A minibinder against a serine/threonine-protein phosphatase

The starting design was a 91-residue minibinder that paired its fourth strand with a strand of a eukaryotic serine/threonine-protein phosphatase and laid its first helix alongside. All structures and binding outcomes here were computed with a model, not measured.

Target: MSDLDRQIEQLKKCEPLKESEVKALCLKAMEILVEESNVQRVDAPVTICGDIHGQFYDMKELFKVGGDCPKTNYLFLGDFVDRGFYSVETFLLLLALKVRYPDRITLIRGNHESRQITQVYGFYDECLRKYGSVNVWRYCTDIFDYLSF

Starting binder: RRQLEASPLSEEDEEIIKKIAEALGLDPEDFKRNLEKLLASHSDADANVKNKDGDPVPQVLFFPSDGDHPRFIVFKFKINGEEFRIVKRRR

A model of the two together, with the target as the first chain:
Amino acid sequence: MSDLDRQIEQLKKCEPLKESEVKALCLKAMEILVEESNVQRVDAPVTICGDIHGQFYDMKELFKVGGDCPKTNYLFLGDFVDRGFYSVETFLLLLALKVRYPDRITLIRGNHESRQITQVYGFYDECLRKYGSVNVWRYCTDIFDYLSF
Amino acid sequence: RRQLEASPLSEEDEEIIKKIAEALGLDPEDFKRNLEKLLASHSDADANVKNKDGDPVPQVLFFPSDGDHPRFIVFKFKINGEEFRIVKRRR
Repeated sequence: MSDLDRQIEQLKKCEPLKESEVKALCLKAMEILVEESNVQRVDAPVTICGDIHGQFYDMKELFKVGGDCPKTNYLFLGDFVDRGFYSVETFLLLLALKVRYPDRITLIRGNHESRQITQVYGFYDECLRKYGSVNVWRYCTDIFDYLSF
Repeated sequence: RRQLEASPLSEEDEEIIKKIAEALGLDPEDFKRNLEKLLASHSDADANVKNKDGDPVPQVLFFPSDGDHPRFIVFKFKINGEEFRIVKRRR
């Protein structure tokens, strides 16, 4: 059982990771995303998911409707953050699953994956409230720059 | 003019539909039109879907949504026997 598998189970309970764990997760994700092509092929069977906007429990229900992550491919079309109350847990679970199953999950950048938009529509404030600093917001928004269109 | 057929598709939804079509190799406008028919549909929708070059994509079958999920609209379709689902939150 890796630390990543334990962190995934923690995130599935909507329990945020420690700031140091978020930093480490983001660094691993960056290594994966840097190596990926800007043009991505998505194999079937695939579940294609629209906006989530921090609706963590909708995302859990989405996984029930769409199928278990490693058994089906997932394409998330962005807009993971802002508006909802659990943008941190939502994005971190998706990122942890991407690191765990890099060939099964594709994350596309939406317009809300932006330093400017997240300062207006909730994600910045959520990160500051949950962690007491802007560091987690910075780690996450740095990842946004590596997501494909 | 259909602005007021009360389309459930926002500008953001239209951009997402375009991204999906491009990832699948389908013509974005044709794909969007077929999804809009399904959203407005009565029970079923049959549609020929074309790729970016305007050629028909064979064996594209659209299925009605899975009905009454309270939080999602689910589109199911197959391309050459390969299954695709689009899961969209209800607004």

Binder residues E83, R85 and V87 made backbone hydrogen bonds with the target's V46, I48 and G50. The binder's F72 rested on a target helix at D58, E61 and L62, while its R71, R89 and R91 formed salt bridges with the target's D58 or D51. Each variant carried several binder swaps and was compared with the current lead, initially this design.

With K19R, A23Q, K52R and E83Q, predicted binding was stronger, and the variant became the current lead. The contacts did not explain why. R19 gave up the lysine's contacts with the target's I108 and R109, Q23 only grazed target Q40 and V42, R52 stayed out of the interface, and Q83 kept the same backbone bond.

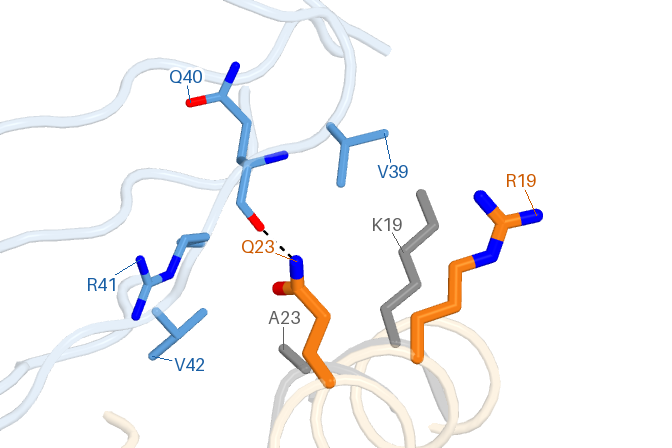
K19R and A23Q near target V39, Q40, R41 and V42, with old side chains gray, new ones orange and target residues blue. In every panel, a dashed line is a polar contact in that particular model; the text follows the consensus of the predictions, so the two can differ.

S10T, F84Y and V87I improved the modelled interface and were carried forward. Like the valine, I87 paired with the target strand and lay against T47 and L62, but it also reached V65, perhaps filling that hydrophobic patch better. Y84 kept the phenylalanine's contacts with target A44 and V46, and position 10 had no lasting partner.

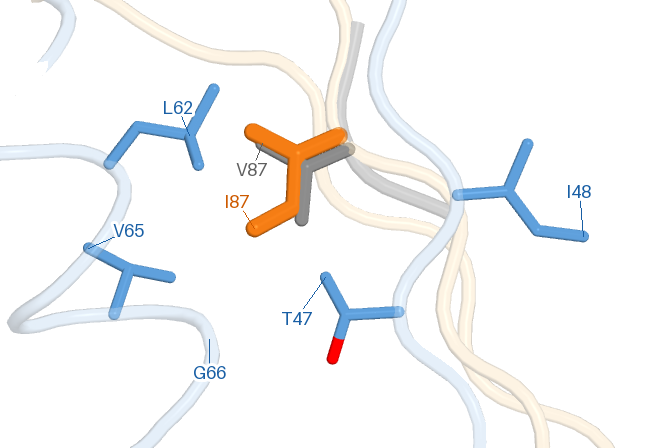
V87I with target T47, I48, L62 and V65.

The calculation favored E12K with D13E, and both joined the lead. E12 had sat near the target's like-charged D51, so replacing it plausibly relieved repulsion. K12 lay against target L77 and I108, and E13 newly touched L77. Further along the helix, binder I20 traded the target's I48 and L77 for V42, R19 hydrogen-bonded to the backbone of target F149, and Q23 met target R41.

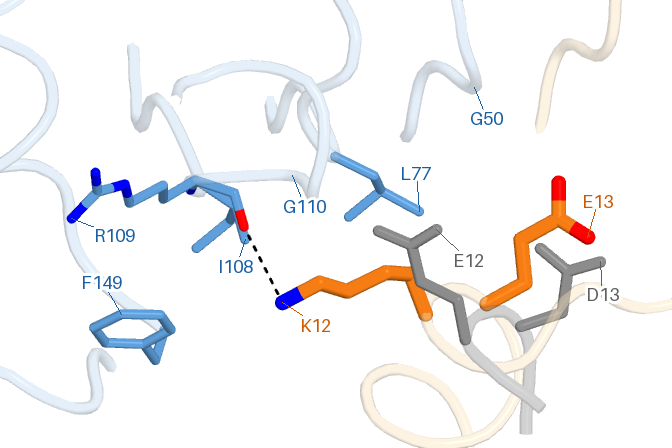
E12K and D13E with target L77, I108 and R109.

K12Y and R89S were predicted to impair binding severely. Y12 left the target's L77 and I108 for D51. R89 had formed salt bridges with target D51 and D58, whereas the short, neutral serine held on to nothing, a likely cost beside these acidic residues.

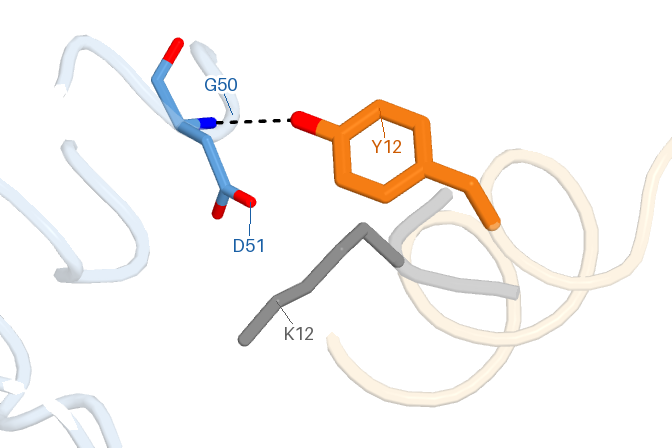
K12Y with target G50 and D51.

E13R, R19K, R85N and I87F were strongly disfavored, and the model could not place the binder reliably. A phenylalanine may be too bulky for the spot I87 occupied against the target's T47, L62 and V65, though any of the swaps could have contributed.

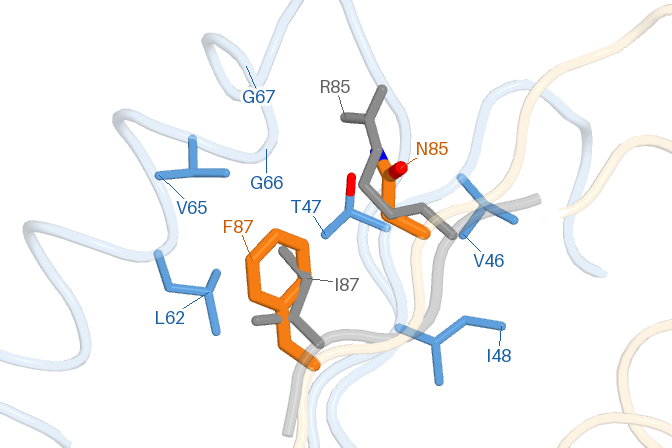
I87F and R85N with target T47, I48, L62 and V65.

Predicted binding was far weaker with E82P, Y84F and I86V, leaving the binding mode uncertain. All three lay in the pairing strand, where the lead touched the target's A44, V46 and I48. F84 had been tolerated earlier, so suspicion fell more on proline distorting the strand or valine covering I48 less well.

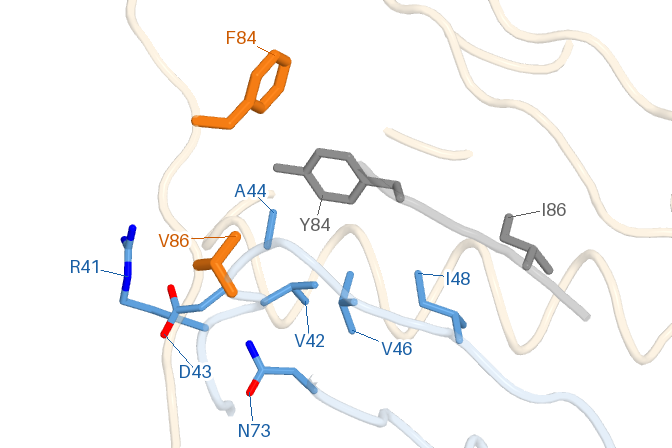
I86V and Y84F with target A44, V46 and I48.

The modelled interface deteriorated sharply with F72S, Q83I and R91K, and no dependable arrangement emerged. Serine could hardly replace the ring that had covered the target's D58, E61 and L62. The other swaps altered a backbone-paired position and a salt-bridge partner of target D51.

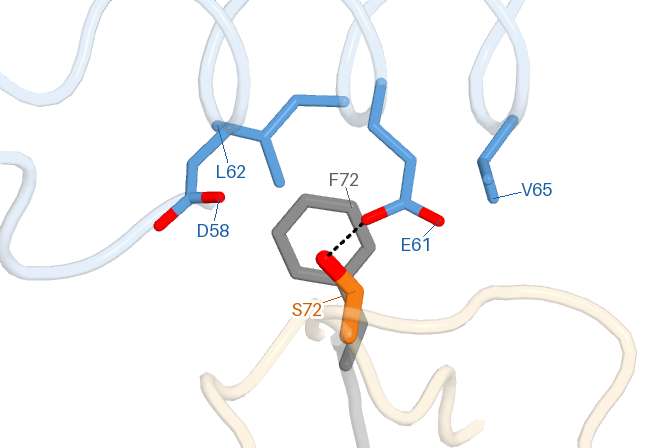
F72S with target D58, E61, L62 and V65.

R19E, R71K and I86D were expected to reduce affinity greatly, and the docking became unreliable. Aspartate replaced the side chain lying on the target's I48, probably a poor place for a charge. The arginines had engaged the target's Q40 and F149 backbone (R19) and its D58 (R71).

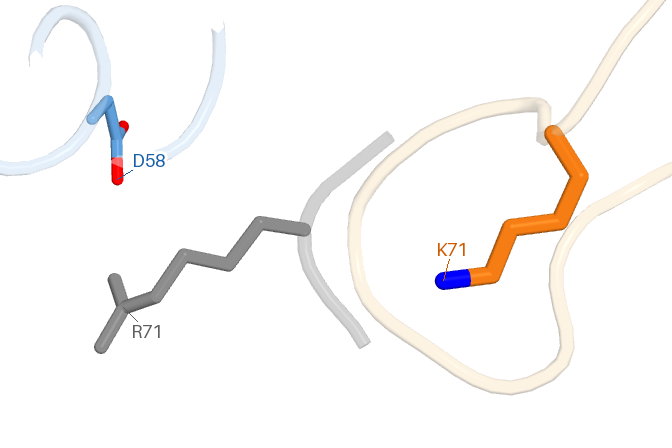
R71K with target D58.

The calculation heavily disfavored R19Y, F72L and R89S, giving no trustworthy complex. Leucine offered less surface than phenylalanine to the target helix, and serine again removed the charge facing target D51 and D58. The effect of Y19 could not be separated from these.

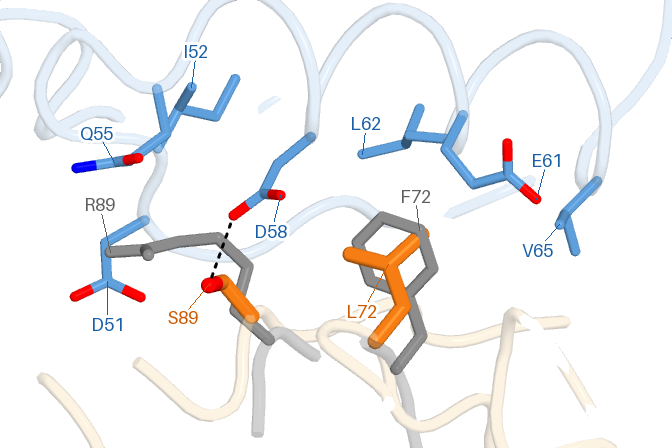
R89S and F72L with target D51, D58, E61 and L62.

R19E with E82F made predicted binding much weaker. F82 still touched the target's A44, but E19 lost the arginine's hold on target V39, Q40 and F149, and binder Q23 let go of R41 and the V42 backbone. Glutamate cannot donate hydrogen bonds to backbone carbonyls, which may have loosened this part of the helix.

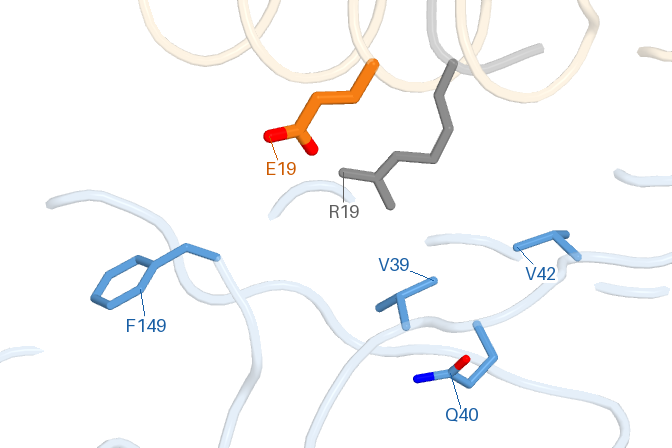
R19E with target V39, Q40, V42 and F149.

K12I and R85V brought a large deterioration of the modelled interface. V85 preserved the strand pairing and the contact with target T47, but lacked the arginine's hydrogen bonds to the backbone of target V65 and G66. I12 lost the target's L77 and I108, so hydrophobicity alone apparently did not replace lysine's reach.

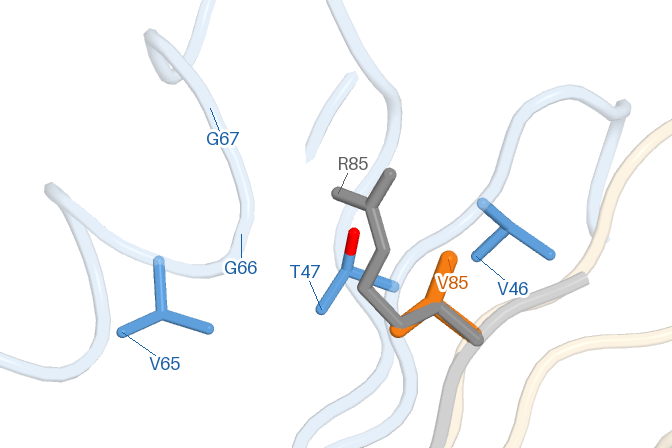
R85V with target T47, V65 and G66.

R19Q and R89M were predicted to impair binding greatly, and the binder's position was left in doubt. Both replacements were fairly long but neutral. Methionine could not reproduce the salt bridges to target D51 and D58, suggesting that length was not enough.

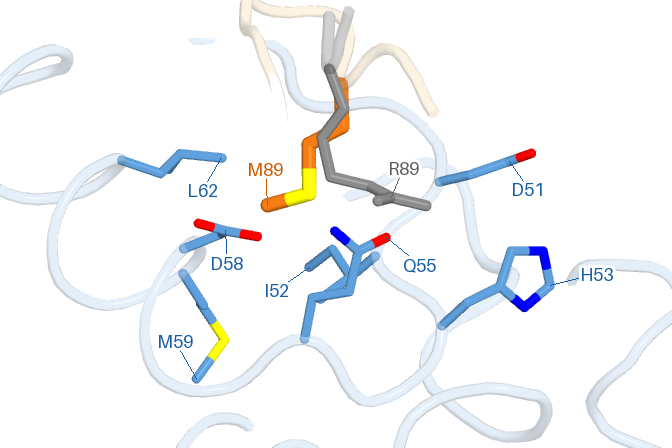
R89M with target D51, I52 and D58.

With Y84F, I86L, I87D and R89E, expected affinity fell steeply and no credible complex was found. The swaps put acid where I87 had met the target's hydrophobic L62 and V65, and where R89 had met its aspartates. Either mismatch might have sufficed.

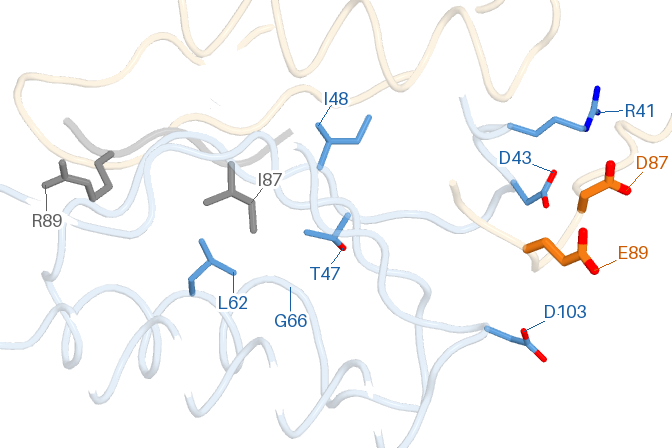
I87D and R89E with target R41, T47, I48 and L62.

Q23I and R85K were strongly disfavored. Isoleucine lost the glutamine's contact with target R41 and its hydrogen bond to the V42 backbone, only brushing L75. K85 still bonded to the backbone of target V65 but not G66. Binder K12 gained a salt bridge to target D79 while leaving L77 and I108, so a new charge pair did not guarantee a better prediction.

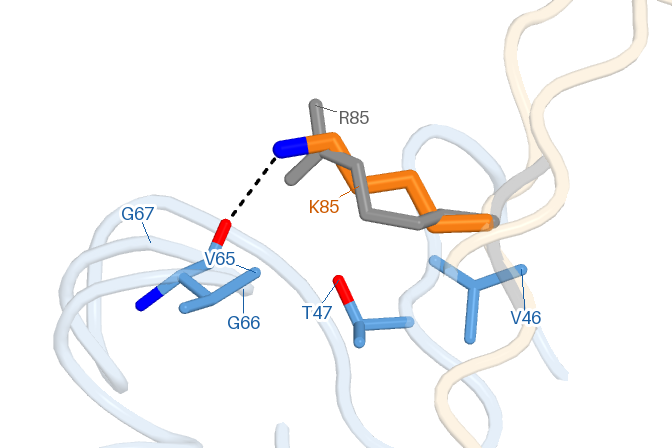
R85K with target T47, V65 and G66.

The modelled interface was far poorer with K12D, E13D, H69R and I86L. Neither aspartate kept contact with the target's L77, and R69 lost the histidine's hydrogen bond to target E61 despite its complementary charge. L86 still lay on target I48, while binder R19 and I20 returned to the target's R109 and I48/L77, respectively.

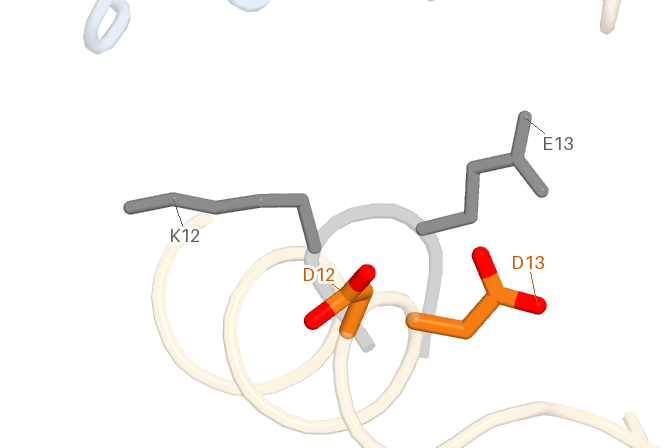
K12D and E13D, with no target residue close enough to be drawn.

F72K and V74F were expected to reduce affinity drastically, and the model settled on no convincing placement. Lysine might seem suited to the target's D58 and E61, but it removed the ring that also covered L62. V74 had only skimmed target V65, and phenylalanine there may have caused crowding.

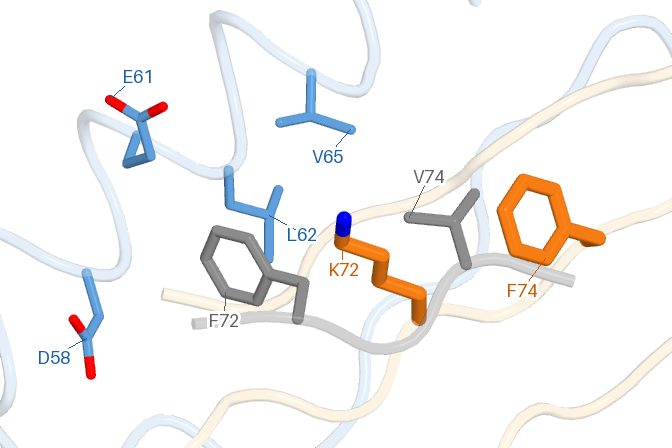
F72K and V74F with target D58, E61, L62 and V65.

P58K and N80D were predicted to improve binding, and this variant became the current lead. Neither binder position touched the target steadily before or after, so the contacts offered no explanation. An indirect effect on the binder's fold was possible.

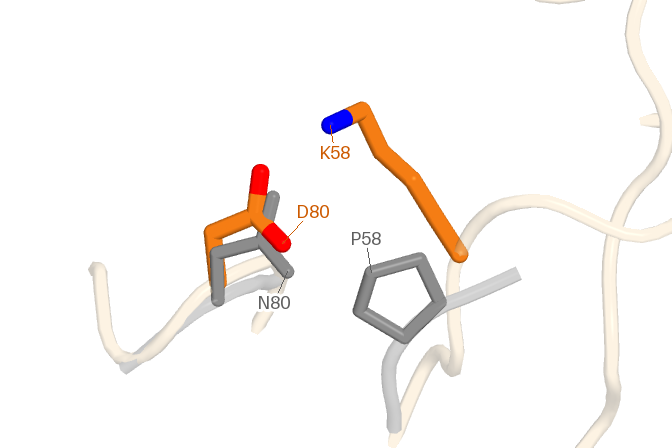
P58K and N80D, with no target residue near enough to show.

I16K, R71K and I87S left predicted binding far weaker and the complex ill-defined. I16 had lain on the target's L75 and L77, and I87 on T47, L62 and V65, so both swaps took hydrophobic side chains from largely nonpolar surfaces. K71 also changed a salt-bridge partner of target D58.

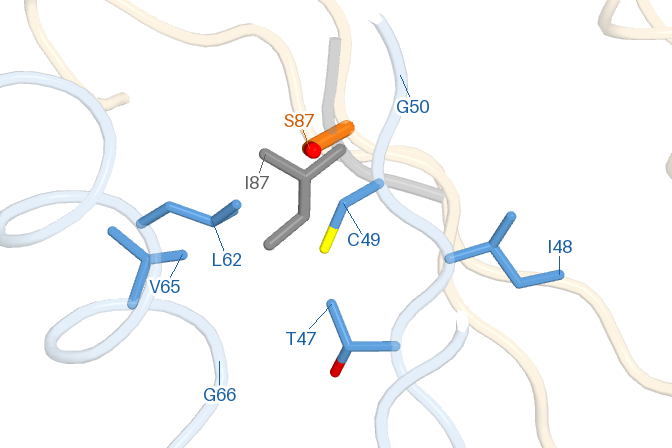
I87S with target T47, L62 and V65.

The calculation disfavored I86W with R89H. The tryptophan still lay on the target's I48, but the shorter, mostly neutral histidine made only glancing contact with target D51, Q55 and D58. Losing the arginine's salt bridges was a plausible cause.

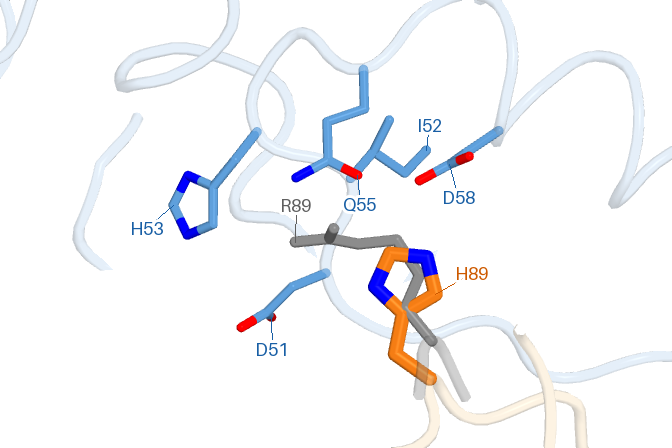
R89H with target D51, Q55 and D58.

The best design overall was the lead that gained P58K and N80D, which also carried S10T, E12K, D13E, K19R, A23Q, K52R, E83Q, F84Y and V87I. Its predicted binding was far stronger than the start's, and its interface was modelled with confidence.

Final binder: RRQLEASPLTEKEEEIIKRIAEQLGLDPEDFKRNLEKLLASHSDADANVKNRDGDPVKQVLFFPSDGDHPRFIVFKFKIDGEQYRIIKRRR

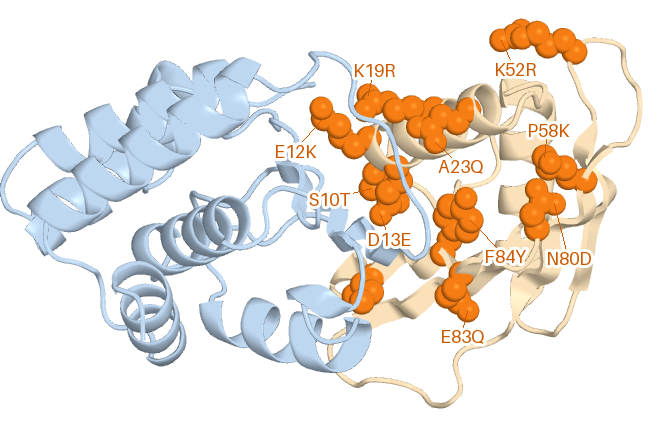
The whole final complex, with the target pale blue, the binder pale orange and side chains that differ from the start as orange spheres.

Since swaps always came in groups, the preferences at individual positions are inferences. The predictions favored a binder strand paired through positions 83, 85 and 87 with the target's V46, I48 and G50. That strand did best with an aromatic at 84, arginine at 85, isoleucine at 86 over target I48, and isoleucine at 87 against target L62 and V65. Binder F72 and H69 covered the target helix, while R71 and R89 met the acidic patch of target D51 and D58. On the binder's helix, the favored set was K12, E13 and hydrophobic I16 around target L77, I20 on target V42, and the hydrogen-bond donors R19 and Q23 at the target's Q40 to V42 loop.

The predictions argued against acidic residues at binder positions 12, 19, 86, 87 and 89, against polar or bulky replacements for I87, and against giving up F72 or R89. Even arginine-to-lysine swaps at the interface appeared only in variants predicted to bind much more weakly.